# Designing a minibinder for a Methanoculleus mechanosensitive ion channel

The target is a mechanosensitive ion channel from Methanoculleus, possibly just one domain of it.

Target sequence: MVTLPNSKVSSSVIVNYALPDVKLKIKIPISAAYGSDIKRVKEILIEIGCEAAARSKYVLSDPAPSAYFLEFGASSLDFMLIIWARAFNLAWDVQDYVNTRVYERFAEEGIEIPFPQMDVHMRE

Starting binder sequence: SNYMSIRVLRRFLKFIAEALRELDGRDPARTAELKRNYAMTKARLRAKKAAEGVPDDGDDDYYHQ

This is the structural model for those sequences.
């Protein structure tokens, strides 16, 4: 792959351009237990997105990361973290990083990771 | 709506500052990008402080060139 920066063309030089800038939206679902502070969960998710943008040249700072509370799930409060990336094939690496940091930050903040709801028949 | 609070913006500045220190100038293009992101984030923080009536006393400088 031949990659050249988009140069500010000097008066007599034409510079070959690399591939166009690509901004890819990565949607990462995250759940927290009922009783969690929704505002604080959103802040933590956005902080992790910012951390990813600072640590990886492929994760964009602009557009900024955003977090949404999507719904009251069956056994969880369900959120979506949106991060923008420059490279299509990094979605798994970004998701892995984010999920790991969520696990760590939720533990630090006392936010519980929800348990799967199971059909439990209580014995008499 | 504005999802970045003053607290989040401060943490972002700290993350960028850490990334700049770790890089230690080894990747000039990445360094320039991080410095632009730092400046942009600092501007967002100033604007957010102004909108919320928080004084800007200059205590949010986590990186020196």
């Amino acid at each position: 792959m031949v990659t050249l920066p988009n140069s500010k063309v000097s008066s007599s030089v034409i510079v070959n351009y690399a591939l166009p800038d690509v901004k890819l939206k990565i949607k990462i679902p995250i759940s927290a237990a009922y009783g969690s502070d929704i505002k604080r969960v959103k802040e933590i998710l956005i902080e992790i997105g910012c951390e990813a943008a600072a640590r990886s040249k492929y994760v964009l700072s602009d557009p900024a990361p955003s977090a949404y509370f999507l719904e009251f799930g069956a056994s969880s409060l369900d959120f979506m973290l949106i991060i923008w990336a420059r490279a299509f094939n990094l979605a798994w690496d970004v998701q892995d990083y984010v999920n790991t940091r969520v696990y760590e930050r939720f533990a630090e903040e006392g936010i519980e990771i929800p348990f799967p709801q199971m059909d439990v028949h209580m014995r008499e | 709506s504005n999802y970045m609070s003053i607290r989040v913006l401060r943490r972002f500045l700290k993350f960028i500052a850490e990334a700049l220190r770790e890089l230690d100038g080894r990747d000039p293009a990445r360094t320039a990008e991080l410095k632009r992101n730092y400046a942009m984030t600092k501007a967002r923080l100033r604007a957010k402080k102004a909108a919320e009536g928080v004084p800007d006393d200059g205590d949010d400088d986590y990186y020196h060139q």

All structures and binding outcomes here come from computation, and none has been measured.

## The aromatic residues of the first helix

What does Phe15His do in the binder's first helix? It is expected to reduce affinity relative to the starting design, our template for now. Phe15 rests against the target's Cys50 and Glu51, whereas histidine keeps only Glu51. The binder's Met4 and Val8 also lose a contact each. A smaller, more polar ring probably makes a poorer partner for the largely nonpolar cysteine.

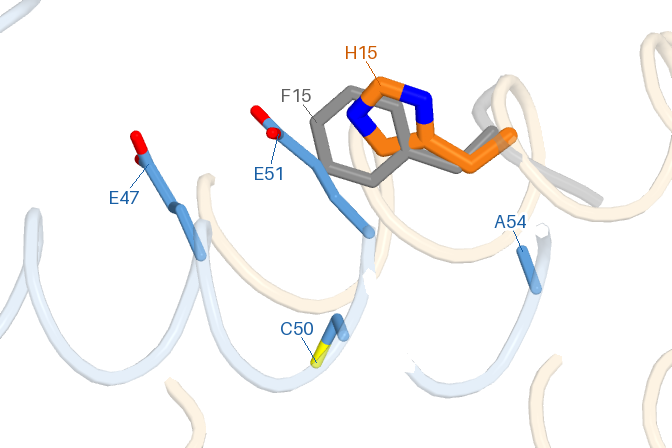
Phe15His near the target's Cys50 and Glu51, with the old side chain in gray, the new one in orange and target residues in blue. Throughout, dashed lines are the polar contacts of just the one model drawn; the description keeps to bonds found in a majority of the models.

How does Phe12Ile fare, one turn earlier? This candidate scores far below the template. Phe12 spans the target's Cys50, Ala53 and Ser61, and with isoleucine the binder can no longer be placed reliably. Isoleucine is hydrophobic too, but its short, branched shape may not cover the same surface.

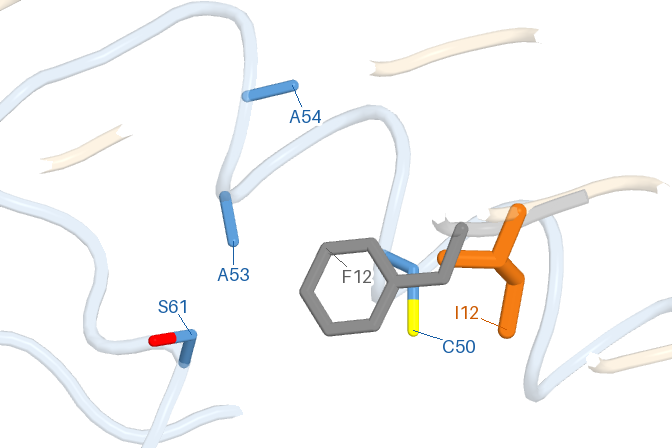
Phe12Ile beside the target's Cys50, Ala53 and Ser61.

And Phe12Met? The predicted effect is strongly negative, and the binding mode is again uncertain. Methionine has more reach than isoleucine, so the two results suggest that this patch favors the broad, flat face of a ring.

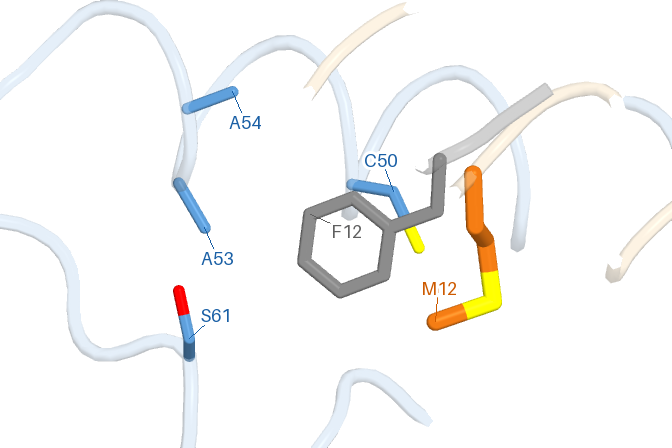
Phe12Met with the target's Cys50, Ala53, Ala54 and Ser61.

## Polar positions on both helices

What happens with Glu33Met, in the binder's second helix? It is predicted to be very harmful. Glu33 forms a salt bridge with the target's Arg86, which uncharged methionine cannot do. The candidate has no dependable docked structure, so blaming the missing carboxylate is only an inference.

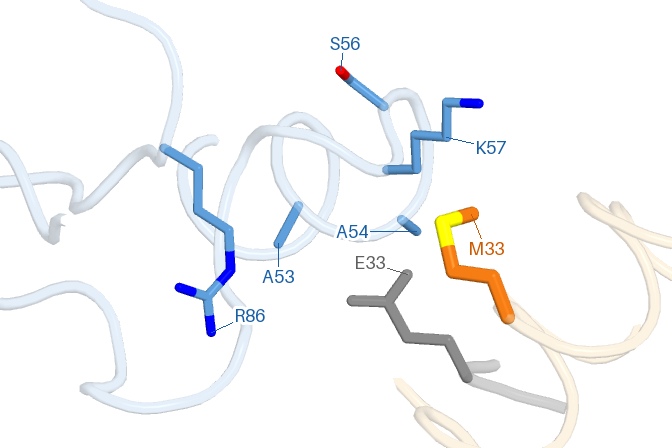
Glu33Met near the target's Lys57 and Arg86.

Does Arg7Gln change anything in the first helix? It does, scoring below the template. Arg7 lies near the target's Arg40, and removing one of two neighboring positive charges might seem attractive. Glutamine, however, only grazes the target's Arg40, Glu43 and Glu47. Arginine may gain more from those glutamates than it loses to repulsion, though the contacts don't establish that.

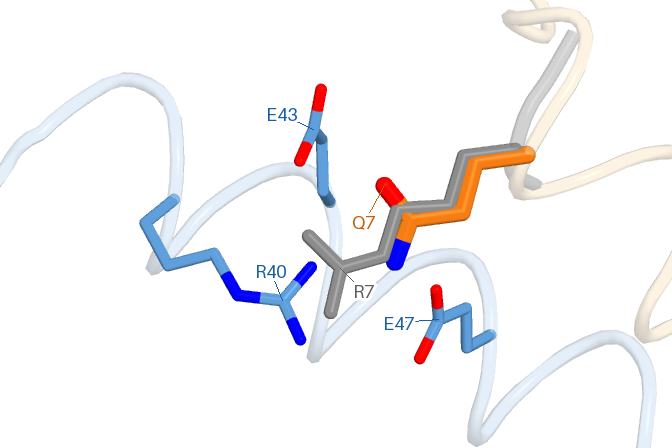
Arg7Gln with the target's Arg40, Glu43 and Glu47.

What about Asn37Pro, in the second helix? A large reduction in affinity is expected. Asn37 lies against the target's Ser61 and hydrogen bonds to it, while the proline candidate finds no convincing position on the target. Proline lacks the backbone hydrogen that a helix needs, so it may distort this part of the binder.

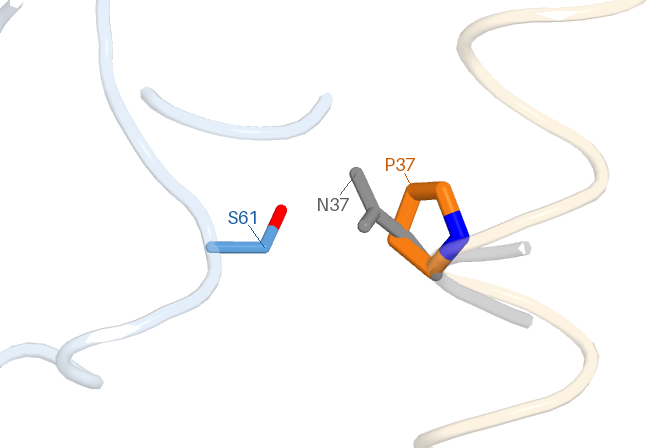
Asn37Pro next to the target's Ser61.

How does Glu33Gln compare with the template? It scores far below it, with no trustworthy complex to inspect. Glutamine has nearly the shape of glutamate and can still hydrogen bond, but it cannot form the salt bridge with the target's Arg86. Size and polarity alone appear insufficient.

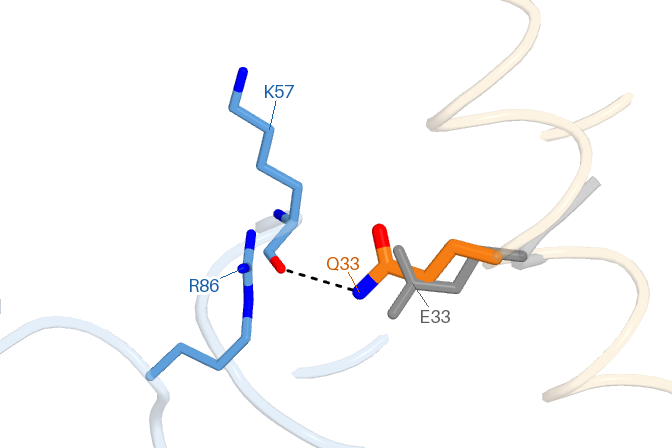
Glu33Gln with the target's Lys57 and Arg86.

What does Glu33Trp do at the same position? Its predicted effect is strongly negative, and the binder's placement becomes doubtful. Tryptophan trades the charge that faced the target's Arg86 for a bulky ring system, and the extra surface does not seem to compensate.

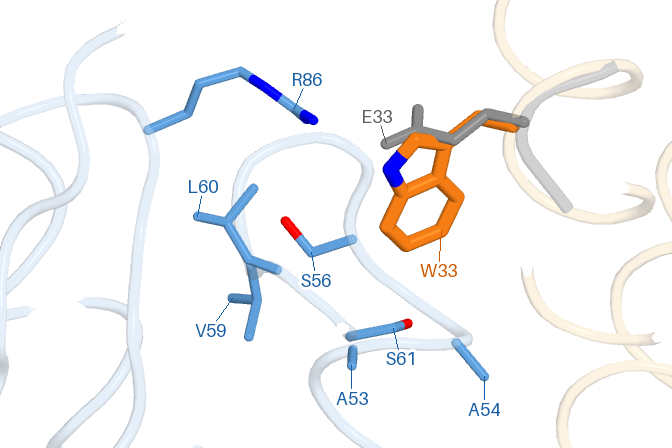
Glu33Trp laid onto the template's pose, near the target's Leu60, Ser61 and Arg86.

And Glu33His? It too is predicted to be very harmful, leaving the docking unresolved. Histidine is polar but normally neutral or positive, so it cannot stand in for an acid beside the target's Arg86. Methionine, glutamine, tryptophan and histidine all lack the carboxylate, which is the simplest explanation for their shared outcome.

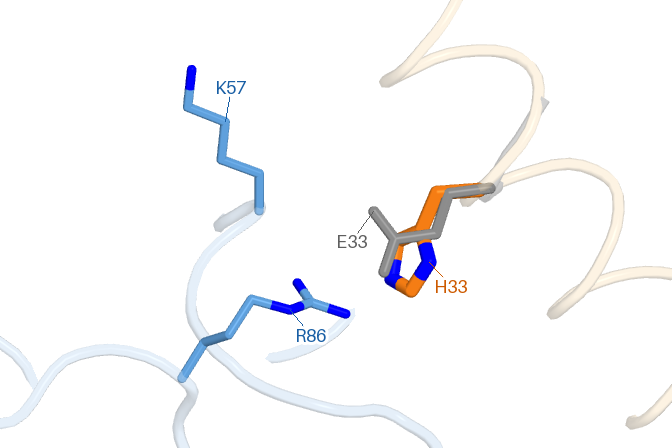
Glu33His laid onto the template's pose, with the target's Lys57 and Arg86.

## The N-terminal end of the binder

What follows from Met4Asp, in the loop before the first helix? The mutation is expected to reduce affinity sharply. Met4 nestles among the target's Ile46, Ala64 and Pro65, all nonpolar, and with aspartate no credible binding arrangement emerges. A short, charged side chain would probably pay to shed its water there while covering little of the patch.

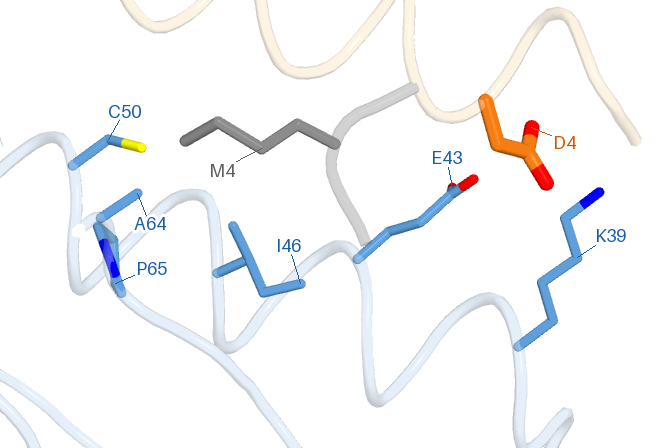
Met4Asp laid onto the template's pose, among the target's Ile46, Ala64 and Pro65.

How does Val8Trp do in the first helix? This candidate falls far below the template in score. Val8 fits against the target's Glu43 and Glu47, on the helix that also carries Cys50. The tryptophan version cannot be docked with any certainty, plausibly because so large a side chain holds the two helices apart.

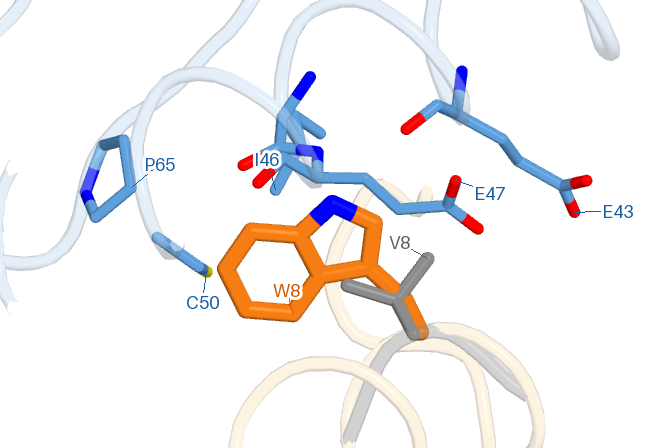
Val8Trp laid onto the template's pose, by the target's Glu43, Ile46 and Glu47.

## Around the target's loop from Ser56 to Pro65

What is the effect of Asn37Gly, in the second helix? It is expected to enhance affinity, and this candidate becomes the template. The hydrogen bond from Asn37 to the target's Ser61 goes, and glycine only brushes Ser61 and Asp62. Elsewhere, the binder's Phe12 gains the target's Ala64 and Pro65, and the binder's Ile16 reaches Ser61. Removing the side chain may let the loop settle closer, without the backbone strain likely with proline. Glu33 also loses its salt bridge to the target's Arg86, so that pairing alone cannot explain the preference for glutamate.

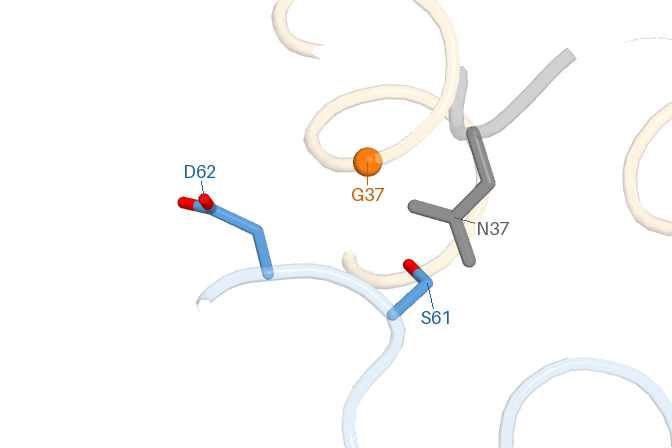
Asn37Gly beside the target's Ser61 and Asp62.

How does Phe12Glu fare in this new template? It is predicted to be very harmful. The ring now touches the target's Cys50, Ala53, Ser61, Ala64 and Pro65, and replacing it leaves no reliable bound structure. Glutamate would bring a charge into mostly nonpolar surroundings and, like isoleucine and methionine, it lacks the aromatic face.

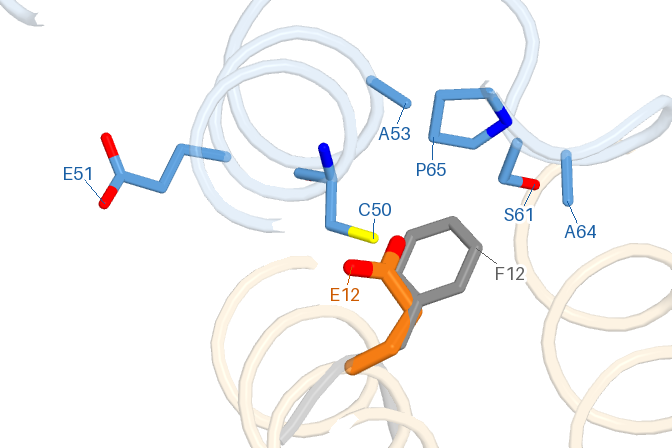
Phe12Glu laid onto the template's pose, near the target's Cys50, Ala53, Ser61, Ala64 and Pro65.

What does Arg30Leu do in the second helix? The predicted effect is large and negative. Arg30 hydrogen bonds to the backbone of the target's Ala53, Ala54, Ser56 and Val59, and leans on Lys57. Arginine suits such a spot, where a helix ends and leaves carbonyl oxygens exposed. Leucine's side chain can donate no hydrogen bonds, which may be why the candidate has no well-defined place on the target.

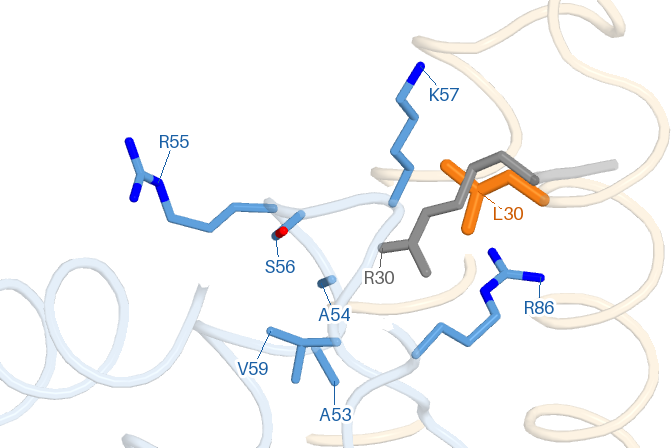
Arg30Leu with the target's Ala53, Ala54, Ser56, Lys57 and Val59.

## The N-terminal loop and the flanks of the helices

What comes of Tyr3Glu, in the binder's opening loop? It is predicted to be helpful, and the template takes it on alongside Gly37. Tyr3 only skims the target's Ile46, and glutamate makes no lasting contact at all. The binder's Asn2 gains a hydrogen bond to the target's Lys42, while Phe12 loses Ala64. The benefit may be indirect, perhaps a repositioned loop, but the contacts don't settle it.

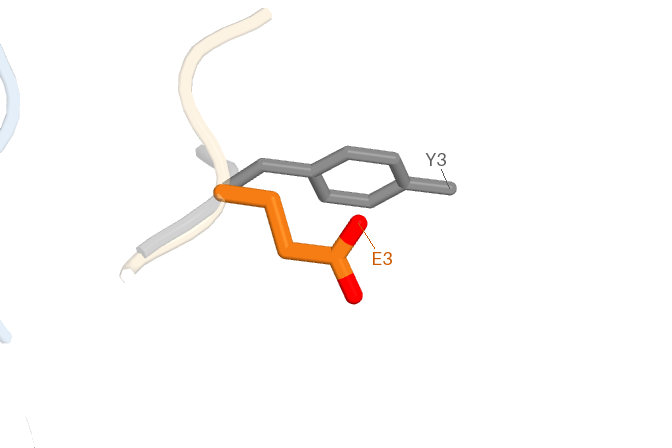
Tyr3Glu, with no target residue close enough to be drawn.

And Arg36Ile, in the second helix? This candidate scores below the template. Both side chains make only glancing contact with the target's Asp62. The binder's Phe12 regains Ala64, but its Glu33 loses a contact with the target's Ser61 and a hydrogen bond to the backbone of Asp62. Arg36 may therefore help by holding Glu33 in place, a turn away along the helix.

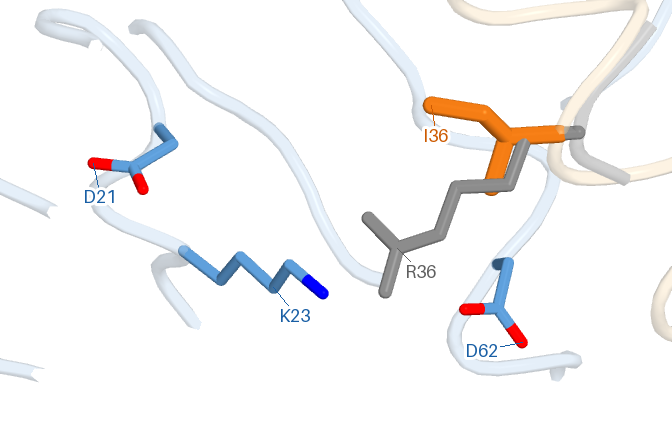
Arg36Ile near the target's Asp21, Lys23 and Asp62.

Does Asn2Val matter, so near the start of the chain? It does, and the expected result is reduced affinity. Asn2 hydrogen bonds to the target's Lys42 and to the backbone of Ala67, whereas valine makes only faint contact with Ile46 and Ala67. A small polar side chain seems to suit this edge better than a nonpolar one.

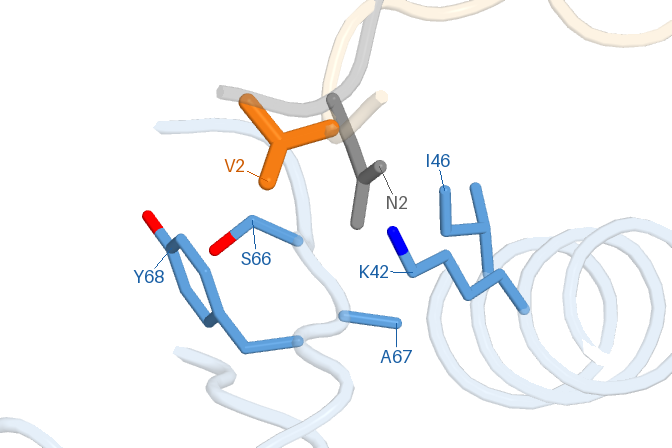
Asn2Val with the target's Lys42, Ile46 and Ala67.

What happens with Phe15Met, in the first helix? The predicted effect is positive, so the mutation joins the template. Methionine keeps both of phenylalanine's partners, the target's Cys50 and Glu51, where histidine kept only Glu51. This suggests that the position needs nonpolar contact more than a ring, and a flexible chain may fit more comfortably. The binder's Asn2 loses its hydrogen bond to the target's Lys42, so that bond appears dispensable.

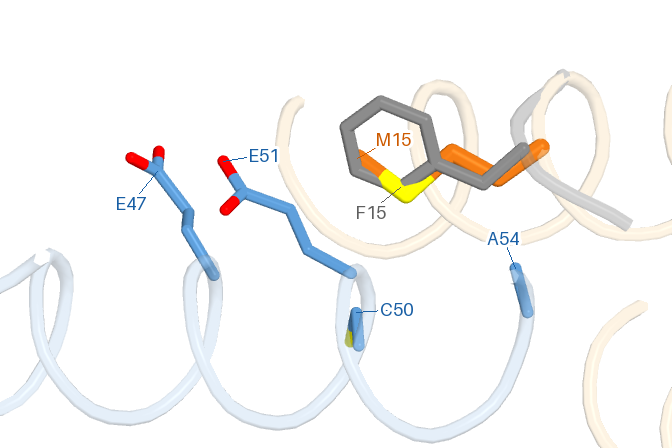
Phe15Met beside the target's Glu47, Cys50, Glu51 and Ala54.

## The complete interface

The best design carries Tyr3Glu, Phe15Met and Asn37Gly. It scores far above the starting binder, and its interface is predicted with confidence.

Final binder sequence: SNEMSIRVLRRFLKMIAEALRELDGRDPARTAELKRGYAMTKARLRAKKAAEGVPDDGDDDYYHQ

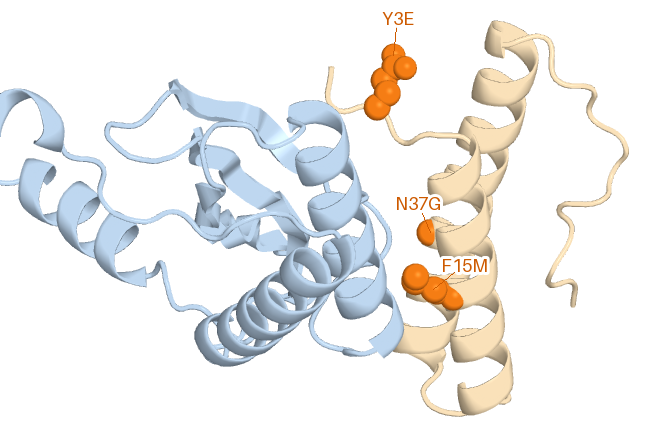
The final complex, with the target in pale blue, the binder in pale orange and the side chains that differ from the start as orange spheres.

The predictions favor a nonpolar strip on the binder running from the opening loop along the first helix. Met4 covers the target's Ile46, Ala64 and Pro65, and a compact Val8 sits against Glu43 and Glu47. Position 12 favors phenylalanine over every alternative tried, bridging the target's Cys50, Ala53, Ser61 and Pro65. Position 15 prefers methionine against Cys50 and Glu51. The binder's Arg11 adds a salt bridge to the target's Glu47, though no mutation tests it.

On the second helix, the predictions favor polar groups that can reach the target's backbone. Arg30 hydrogen bonds to the backbone of Ala53, Ser56 and Val59, while Glu33 ends up bonded to the target's Ser61 and the backbone of Asp62. Next to them, glycine at position 37 seems to leave room for the target's loop. Around the edges, the favored binder residues are Asn2, Glu3, Arg7 and Arg36.

The changes to avoid, by these predictions, are acids at binder positions 4 and 12, loss of the ring at 12, great bulk at 8, histidine at 15 and proline at 37, along with any that strip Arg30 or Glu33 of its charged group.